The target is large ribosomal subunit protein uL23 from Verrucomicrobiota, or possibly one domain of it. The site spans its N-terminal stretch, neighboring strands and loops, and the end of a helix. The binder is an antibody Fv, numbered sequentially along each chain rather than by an antibody convention.

Target sequence: MNEPFDHLQTVLLTEKATLLSEKENQYVFRVAPRANKLEIKRAVEVLFKKTVVNVNTANFAGKKKRERTASFGRRANWKKAIVTLKEGEKLDLV

Starting design: VH: EVQLVESGGGLVQPGGSLRLSCAASGFDIEDYHMTWVRQAPGKGLEWIGYINAFDGSTYYASWAKSRSTISRDTSKNTVYLQMGSLRAEDMAVYYCARLFLLPGVGIVAWGQGTTVTVSS VL: AIRMTQSPSSFSASTGDRVTITCQASESIGNSLSWYQQKPGKAPKLLIYYADTLQSGVPSRFSGSGSGTDFTLTISSLQPEDFATYYCAQSLSSESPPVVFGGGTKVEIK

The predicted pose of the binder on its target:
Amino acid sequence: MNEPFDHLQTVLLTEKATLLSEKENQYVFRVAPRANKLEIKRAVEVLFKKTVVNVNTANFAGKKKRERTASFGRRANWKKAIVTLKEGEKLDLV
Amino acid sequence: EVQLVESGGGLVQPGGSLRLSCAASGFDIEDYHMTWVRQAPGKGLEWIGYINAFDGSTYYASWAKSRSTISRDTSKNTVYLQMGSLRAEDMAVYYCARLFLLPGVGIVAWGQGTTVTVSS
Amino acid sequence: AIRMTQSPSSFSASTGDRVTITCQASESIGNSLSWYQQKPGKAPKLLIYYADTLQSGVPSRFSGSGSGTDFTLTISSLQPEDFATYYCAQSLSSESPPVVFGGGTKVEIK
């Protein structure tokens, strides 16, 4: 298994994410919860042959249900990464 | 060491059903989407559907939607494919795989496949 | 839905030949194309992704090109281990299933 694929899970194509890519050359990914900024940078650079100048990450708790389930919370984490490419480089998502 | 091991193949009767298992190791199926693809003897690859790692929602090819169910047991790190109303054209090798919803990437890791034979 | 058309469906070639396989999408998919190699009795393996990027461990004799609707896989000098079936696939393009395979191209030894 290629290590870069262990860190990147999906690209987000929401209206906000699309606007970031068009205006700010920033691309939004959902990444593995354990991936750090350096691993995300490397993954994007290896997979798409681009130069990453910045990575910002944010952790989000998954939606939780206040149900009667006995399951003590393994929170369904997800991590978002906003990746900025070098000026003049683009990731063609369409 | 990512491994995907399919099982549950074998001989089935027309009109019957199959339930295939895909045991994953080396990674958590809650972190990566999982997909099923099949290949009839001498034919090309045919995508069946996938299960979203994060919310468990499922998506299917139009031909498969009415008679297929993809599910998982995260405590066993295992993904399942159930398909009913089997016919001769369902005879195939069935693969599970990791699906990356990344532009131009798709499927990276494949299992060895399990063979389903439909007798008539 | 997007359809992927590969040509030729099969052909015979000799070791050392330059081999070209084409793949056409029914509508533009940008660079959202991958190539797979499948040897008999084995699962496919990813060869090229994002139209032209070689997967780790893939020999440099393989190359991909194209964008939009027309894509090409080239093997610059065919080796004995390259006799296989090759599939293109589109992945994550607008308004399509997440993966759509082409029909495959079988490269046979002459």

Every structure and outcome here is computed, not measured. Each step is compared with the working design, the best so far.

## Step 1: Heavy-chain 105

Problem: What does heavy-chain V105I, one extra carbon in CDR-H3, do?

Solution: It scores about level. Ile105 keeps valine's contact with target Phe5 and adds target Leu47 and Phe48. However, heavy-chain Leu102 loses target Leu8, and heavy-chain Arg72 nears the like-charged target Arg75, which may offset the gain. Valine stays.

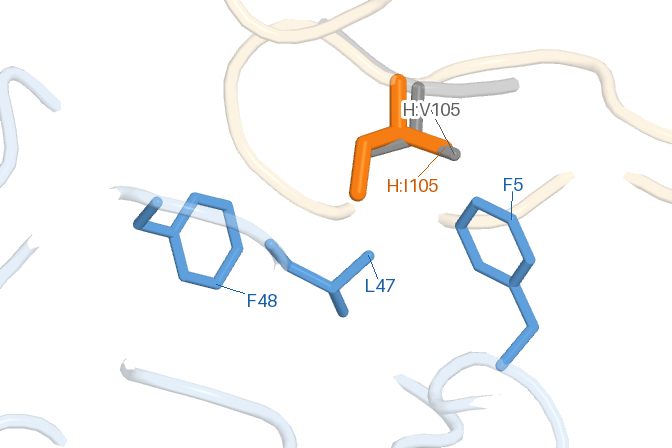
Heavy-chain V105I, with the old side chain gray, the new one orange, and target Phe5, Leu47 and Phe48 blue. Each close-up shows one of several predicted models, with close polar atoms joined by dashes; the description keeps to bonds found in a majority of the models.

## Step 2: Heavy-chain 54, 100 and 102

Problem: How does heavy-chain F54I/F100N/L102F, spanning CDR-H2 and CDR-H3, fare?

Solution: It comes out behind in the prediction and is dropped. The original residues lie against target Arg30, Phe5, and Leu8, Thr10 and Phe29, respectively; the variant has no reliable placement. Polar asparagine may suit Phe5 poorly, but the three effects cannot be separated.

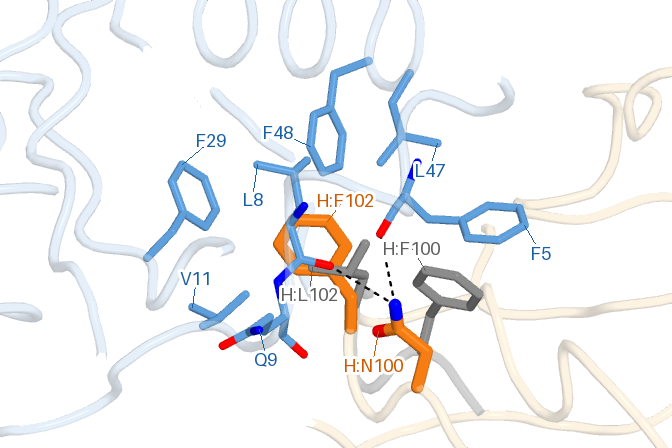
Heavy-chain L102F and F100N with target Phe5, Leu8, Val11 and Phe29.

## Step 3: Heavy-chain 54

Problem: What follows from heavy-chain F54W, a larger ring in CDR-H2?

Solution: The prediction hardly moves, so phenylalanine remains. Tryptophan still rests on target Arg30 and also reaches target Thr10, while heavy-chain Leu102 trades target Leu8 for Phe48. Either ring seems an adequate partner for arginine.

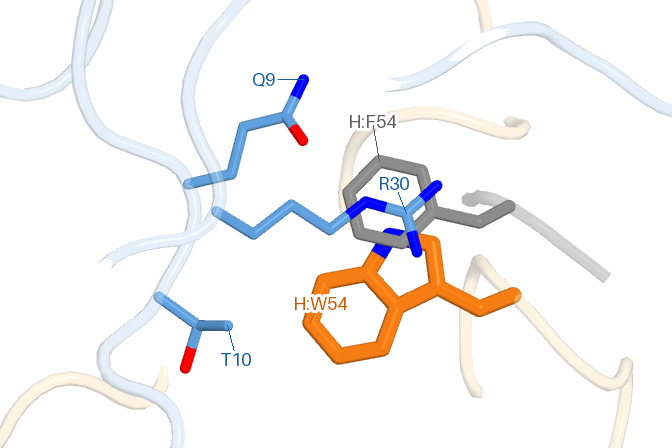
Heavy-chain F54W with target Gln9, Thr10 and Arg30.

## Step 4: Heavy-chain 103

Problem: How does CDR-H3 take heavy-chain P103F?

Solution: The result is a computed tie, and proline stays. Phenylalanine adds target Phe48 and Asp92 to proline's contact with Leu93. The binder shifts, bringing heavy-chain Phe100 onto target Leu8 and Leu47, but heavy-chain Leu101 loses its backbone hydrogen bond to target Val11. Gains and losses plausibly cancel.

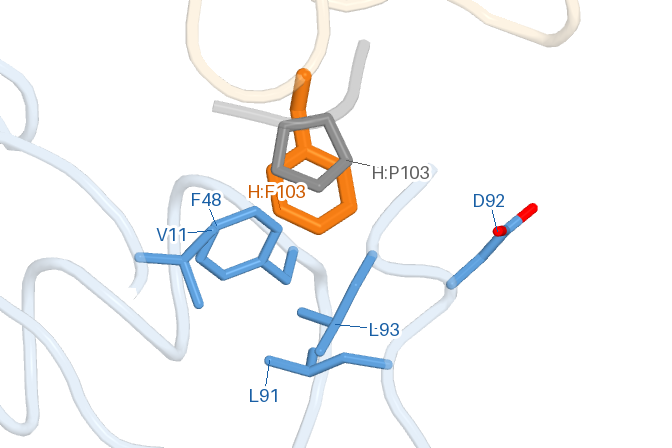
Heavy-chain P103F with target Phe48, Asp92 and Leu93.

## Step 5: Heavy-chain 54 and 103

Problem: What about two aliphatic replacements, heavy-chain F54V/P103L?

Solution: The modelled interface deteriorates sharply, and both are discarded. The old side chains meet target Arg30 and Leu93, but the new complex is too uncertain to read. Both variants lacking a ring at 54 fall behind, though neither isolates that change.

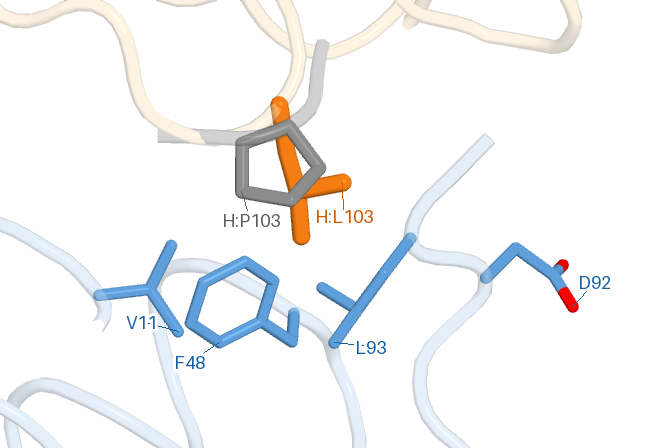
Heavy-chain P103L with target Val11, Phe48 and Leu93.

## Step 6: Heavy-chain 102

Problem: What happens with heavy-chain L102Q, which puts an amide in CDR-H3?

Solution: It is computed to be strongly unfavorable, so leucine stays. Leu102 nestles against target Leu8, Thr10 and Phe29, whereas glutamine yields no dependable binding arrangement. This largely nonpolar patch probably cannot repay an amide for the hydrogen bonds it gives up with water.

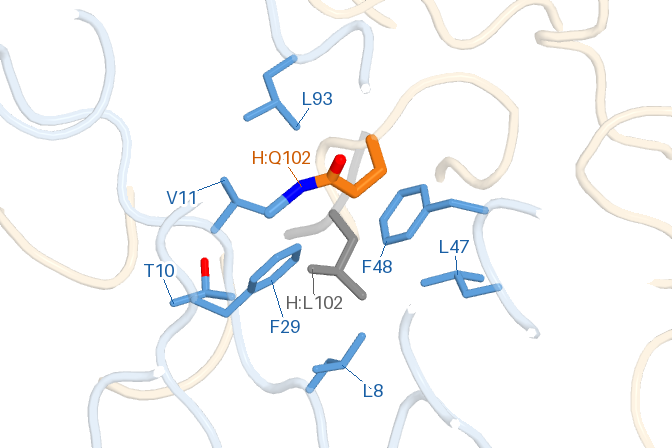
Heavy-chain L102Q with target Leu8, Thr10 and Phe29.

## Step 7: Edits in three loops

Problem: Where does heavy-chain A53S/V105I with light-chain P98Y land?

Solution: It scores below the working design and is set aside. The variant's placement is uncertain, and neither Ala53 in CDR-H2 nor Pro98 in CDR-L3 steadily touches the target beforehand. V105I alone is neutral, which points to the other edits or the combination, but contacts offer no explanation.

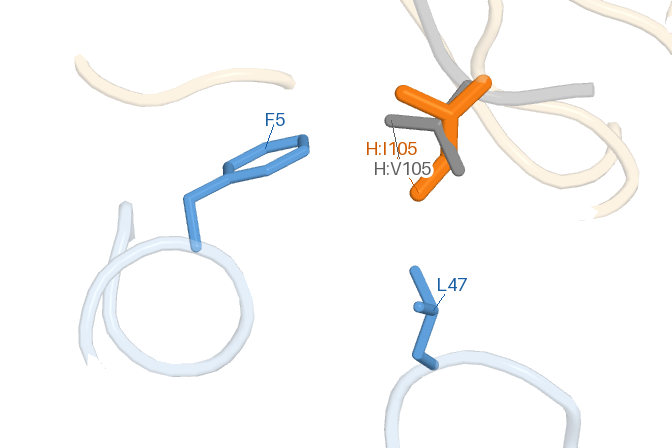
Heavy-chain V105I with target Phe5 and Leu47.

## Step 8: Both CDR1 loops

Problem: What comes of heavy-chain Y32V with light-chain N31R?

Solution: The prediction is essentially unchanged, and neither is kept. Valine gives up tyrosine's contact with target Gln9. The light-chain asparagine only grazes target Asp92, and its replacement sits near the like-charged target Lys49. Neither looks helpful, though heavy-chain Phe54 gains target Thr10.

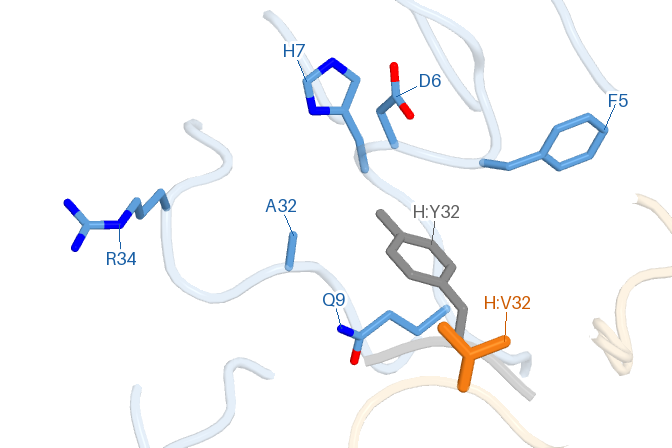
Heavy-chain Y32V with target Asp6, His7 and Gln9.

## Step 9: Heavy-chain 103 again

Problem: How does heavy-chain P103M, a flexible side chain in CDR-H3, perform?

Solution: It comes out ahead in the prediction and enters the working design. Position 103 leaves target Leu93 for Leu47 and Phe48. The binder shifts much as in step 4, again extending heavy-chain Phe100's packing and losing the hydrogen bond to target Val11. Unlike phenylalanine, methionine reaches Leu47, so its flexibility may give a better fit against this helix.

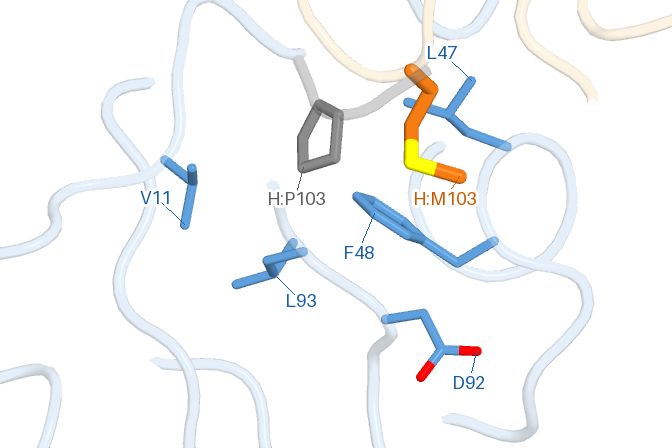
Heavy-chain P103M with target Leu47, Phe48 and Leu93.

## Step 10: Three CDR-H3 positions

Problem: What is the effect of heavy-chain F100V/L102F/V105I?

Solution: The modelled interface improves, and all three carry forward. Val100 keeps target Phe5 but releases Leu8, Gln9 and Leu47. Phe102 takes up target Leu8 and Gln9 while retaining the contacts leucine makes in the shifted pose, and Ile105 adds target Leu47 to Phe5. Shrinking one side chain may make room for its neighbors, although no single edit can be credited.

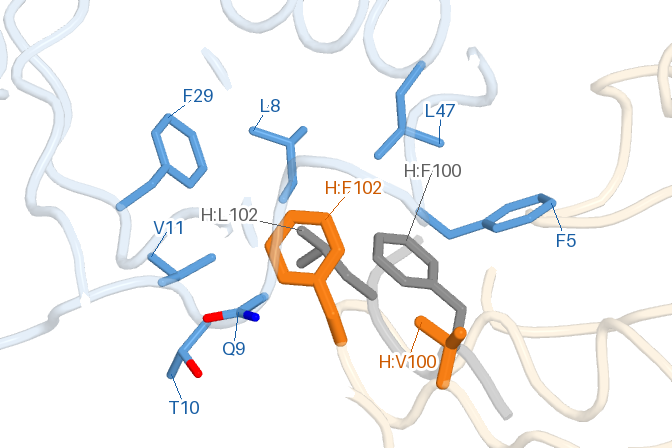
Heavy-chain L102F and F100V with target Phe5, Leu8, Gln9 and Phe29.

## Step 11: Heavy-chain 108

Problem: What does heavy-chain V108I do near the end of CDR-H3?

Solution: It scores far below the working design, so valine remains. Val108 sits against target Phe5, and with isoleucine the binder finds no trustworthy position. The space beside that ring may be too tight for another carbon.

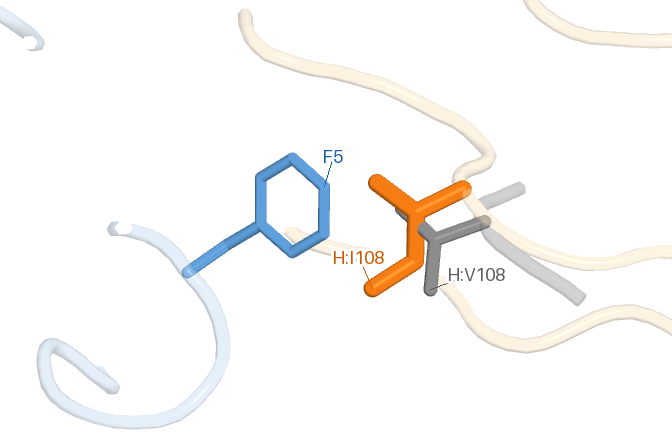
Heavy-chain V108I with target Phe5.

## Step 12: Heavy-chain 32 and 98

Problem: How does heavy-chain Y32W/R98L, in CDR-H1 and CDR-H3, turn out?

Solution: It falls far behind in the prediction and is dropped. By now Tyr32 touches target Met1 and Asp6, hydrogen-bonding to the latter's backbone, while Arg98 forms a salt bridge with Asp6. The variant cannot be placed reliably. Removing the hydroxyl and the positive charge probably strands that aspartate, though the edits' shares are unknown.

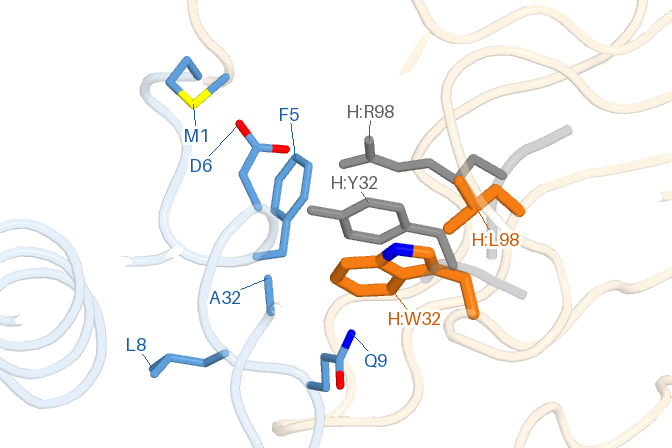
Heavy-chain Y32W and R98L with target Met1, Phe5 and Asp6.

## Step 13: CDR-H3 and the light-chain framework

Problem: What results from heavy-chain I105L with light-chain Y49W?

Solution: The pair is computed to be unfavorable and is not kept. Leu105 touches target Phe5 and Leu47 just as isoleucine does. Trp49 keeps target Phe5 but swaps Leu47 for Pro4, and heavy-chain Met103 loses target Leu93. The bulkier ring may fit less well, but the leucine could also contribute.

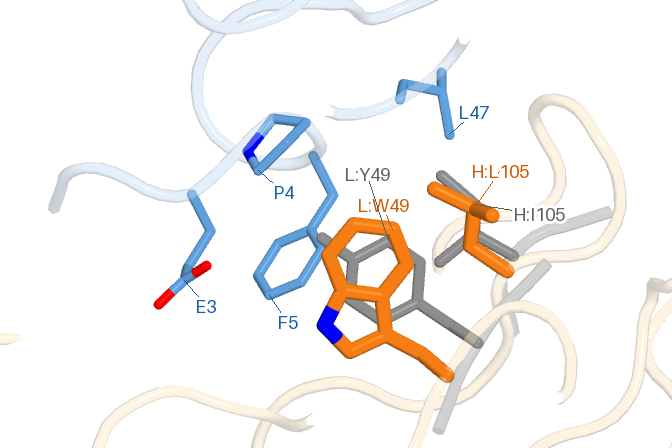
Light-chain Y49W and heavy-chain I105L with target Pro4, Phe5 and Leu47.

## Step 14: CDR-H1 and CDR-L2

Problem: How does heavy-chain F27L with light-chain Y50W compare?

Solution: The modelled interface deteriorates, so neither stays. Leu27 loses phenylalanine's faint contact with target Met1. Trp50 meets target Leu47 as tyrosine does, but light-chain Tyr49 loses its own contact there. That loss may matter, despite a new hydrogen bond from heavy-chain Arg98 to the backbone of target Phe5.

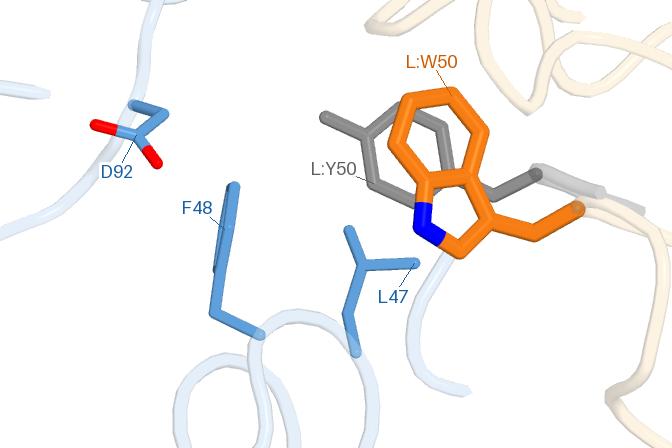
Light-chain Y50W with target Leu47, Phe48 and Asp92.

## Step 15: Both CDR3 loops

Problem: What happens with heavy-chain F102L, a reversion, alongside light-chain P98L?

Solution: The pair scores above the working design and is kept. Leu102 retains only target Leu8 from phenylalanine's broad footprint, and heavy-chain Met103 trades target Leu93 for Leu47. Light-chain position 98 has no steady target contact before or after. The contacts do not explain the gain, and neither edit is isolated.

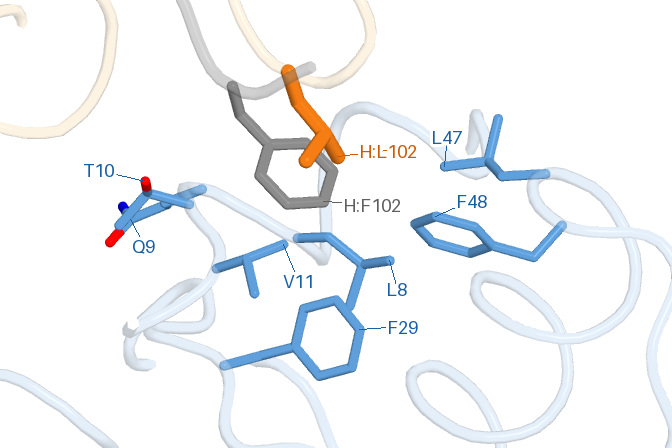
Heavy-chain F102L with target Leu8, Val11, Phe29 and Phe48.

## The resulting design

The best design carries heavy-chain F100V/P103M/V105I and light-chain P98L. It comes out far ahead of the start in the prediction, with moderate confidence in its modelled interface.

Final design: VH: EVQLVESGGGLVQPGGSLRLSCAASGFDIEDYHMTWVRQAPGKGLEWIGYINAFDGSTYYASWAKSRSTISRDTSKNTVYLQMGSLRAEDMAVYYCARLVLLMGIGIVAWGQGTTVTVSS VL: AIRMTQSPSSFSASTGDRVTITCQASESIGNSLSWYQQKPGKAPKLLIYYADTLQSGVPSRFSGSGSGTDFTLTISSLQPEDFATYYCAQSLSSESPLVVFGGGTKVEIK

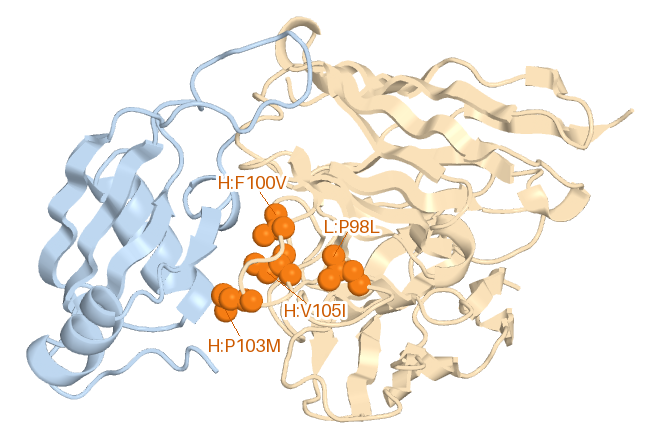
The final complex, with the target pale blue, the binder pale orange, and side chains that differ from the start as orange spheres.

## What this target wants

The predictions favor nonpolar cover for target Phe5, Leu8, Leu47 and Phe48. Heavy-chain Val100, Ile105 and Val108 surround Phe5 together with light-chain Tyr49. Heavy-chain 102 suits a hydrophobic side chain against Leu8, and methionine at 103, the only single edit with a computed gain, covers Leu47 and Phe48.

Around that core, the modelled design keeps heavy-chain Arg98 and Tyr32 at target Asp6, an aromatic ring at heavy-chain 54 against target Arg30, and light-chain Asp52 paired with target Lys49.

The predictions argue most directly against glutamine at heavy-chain 102 and isoleucine at 108. Combined edits also suggest avoiding the loss of Asp6's polar partners, or tryptophan at light-chain 49 or 50. Fit appears to matter more than added contact.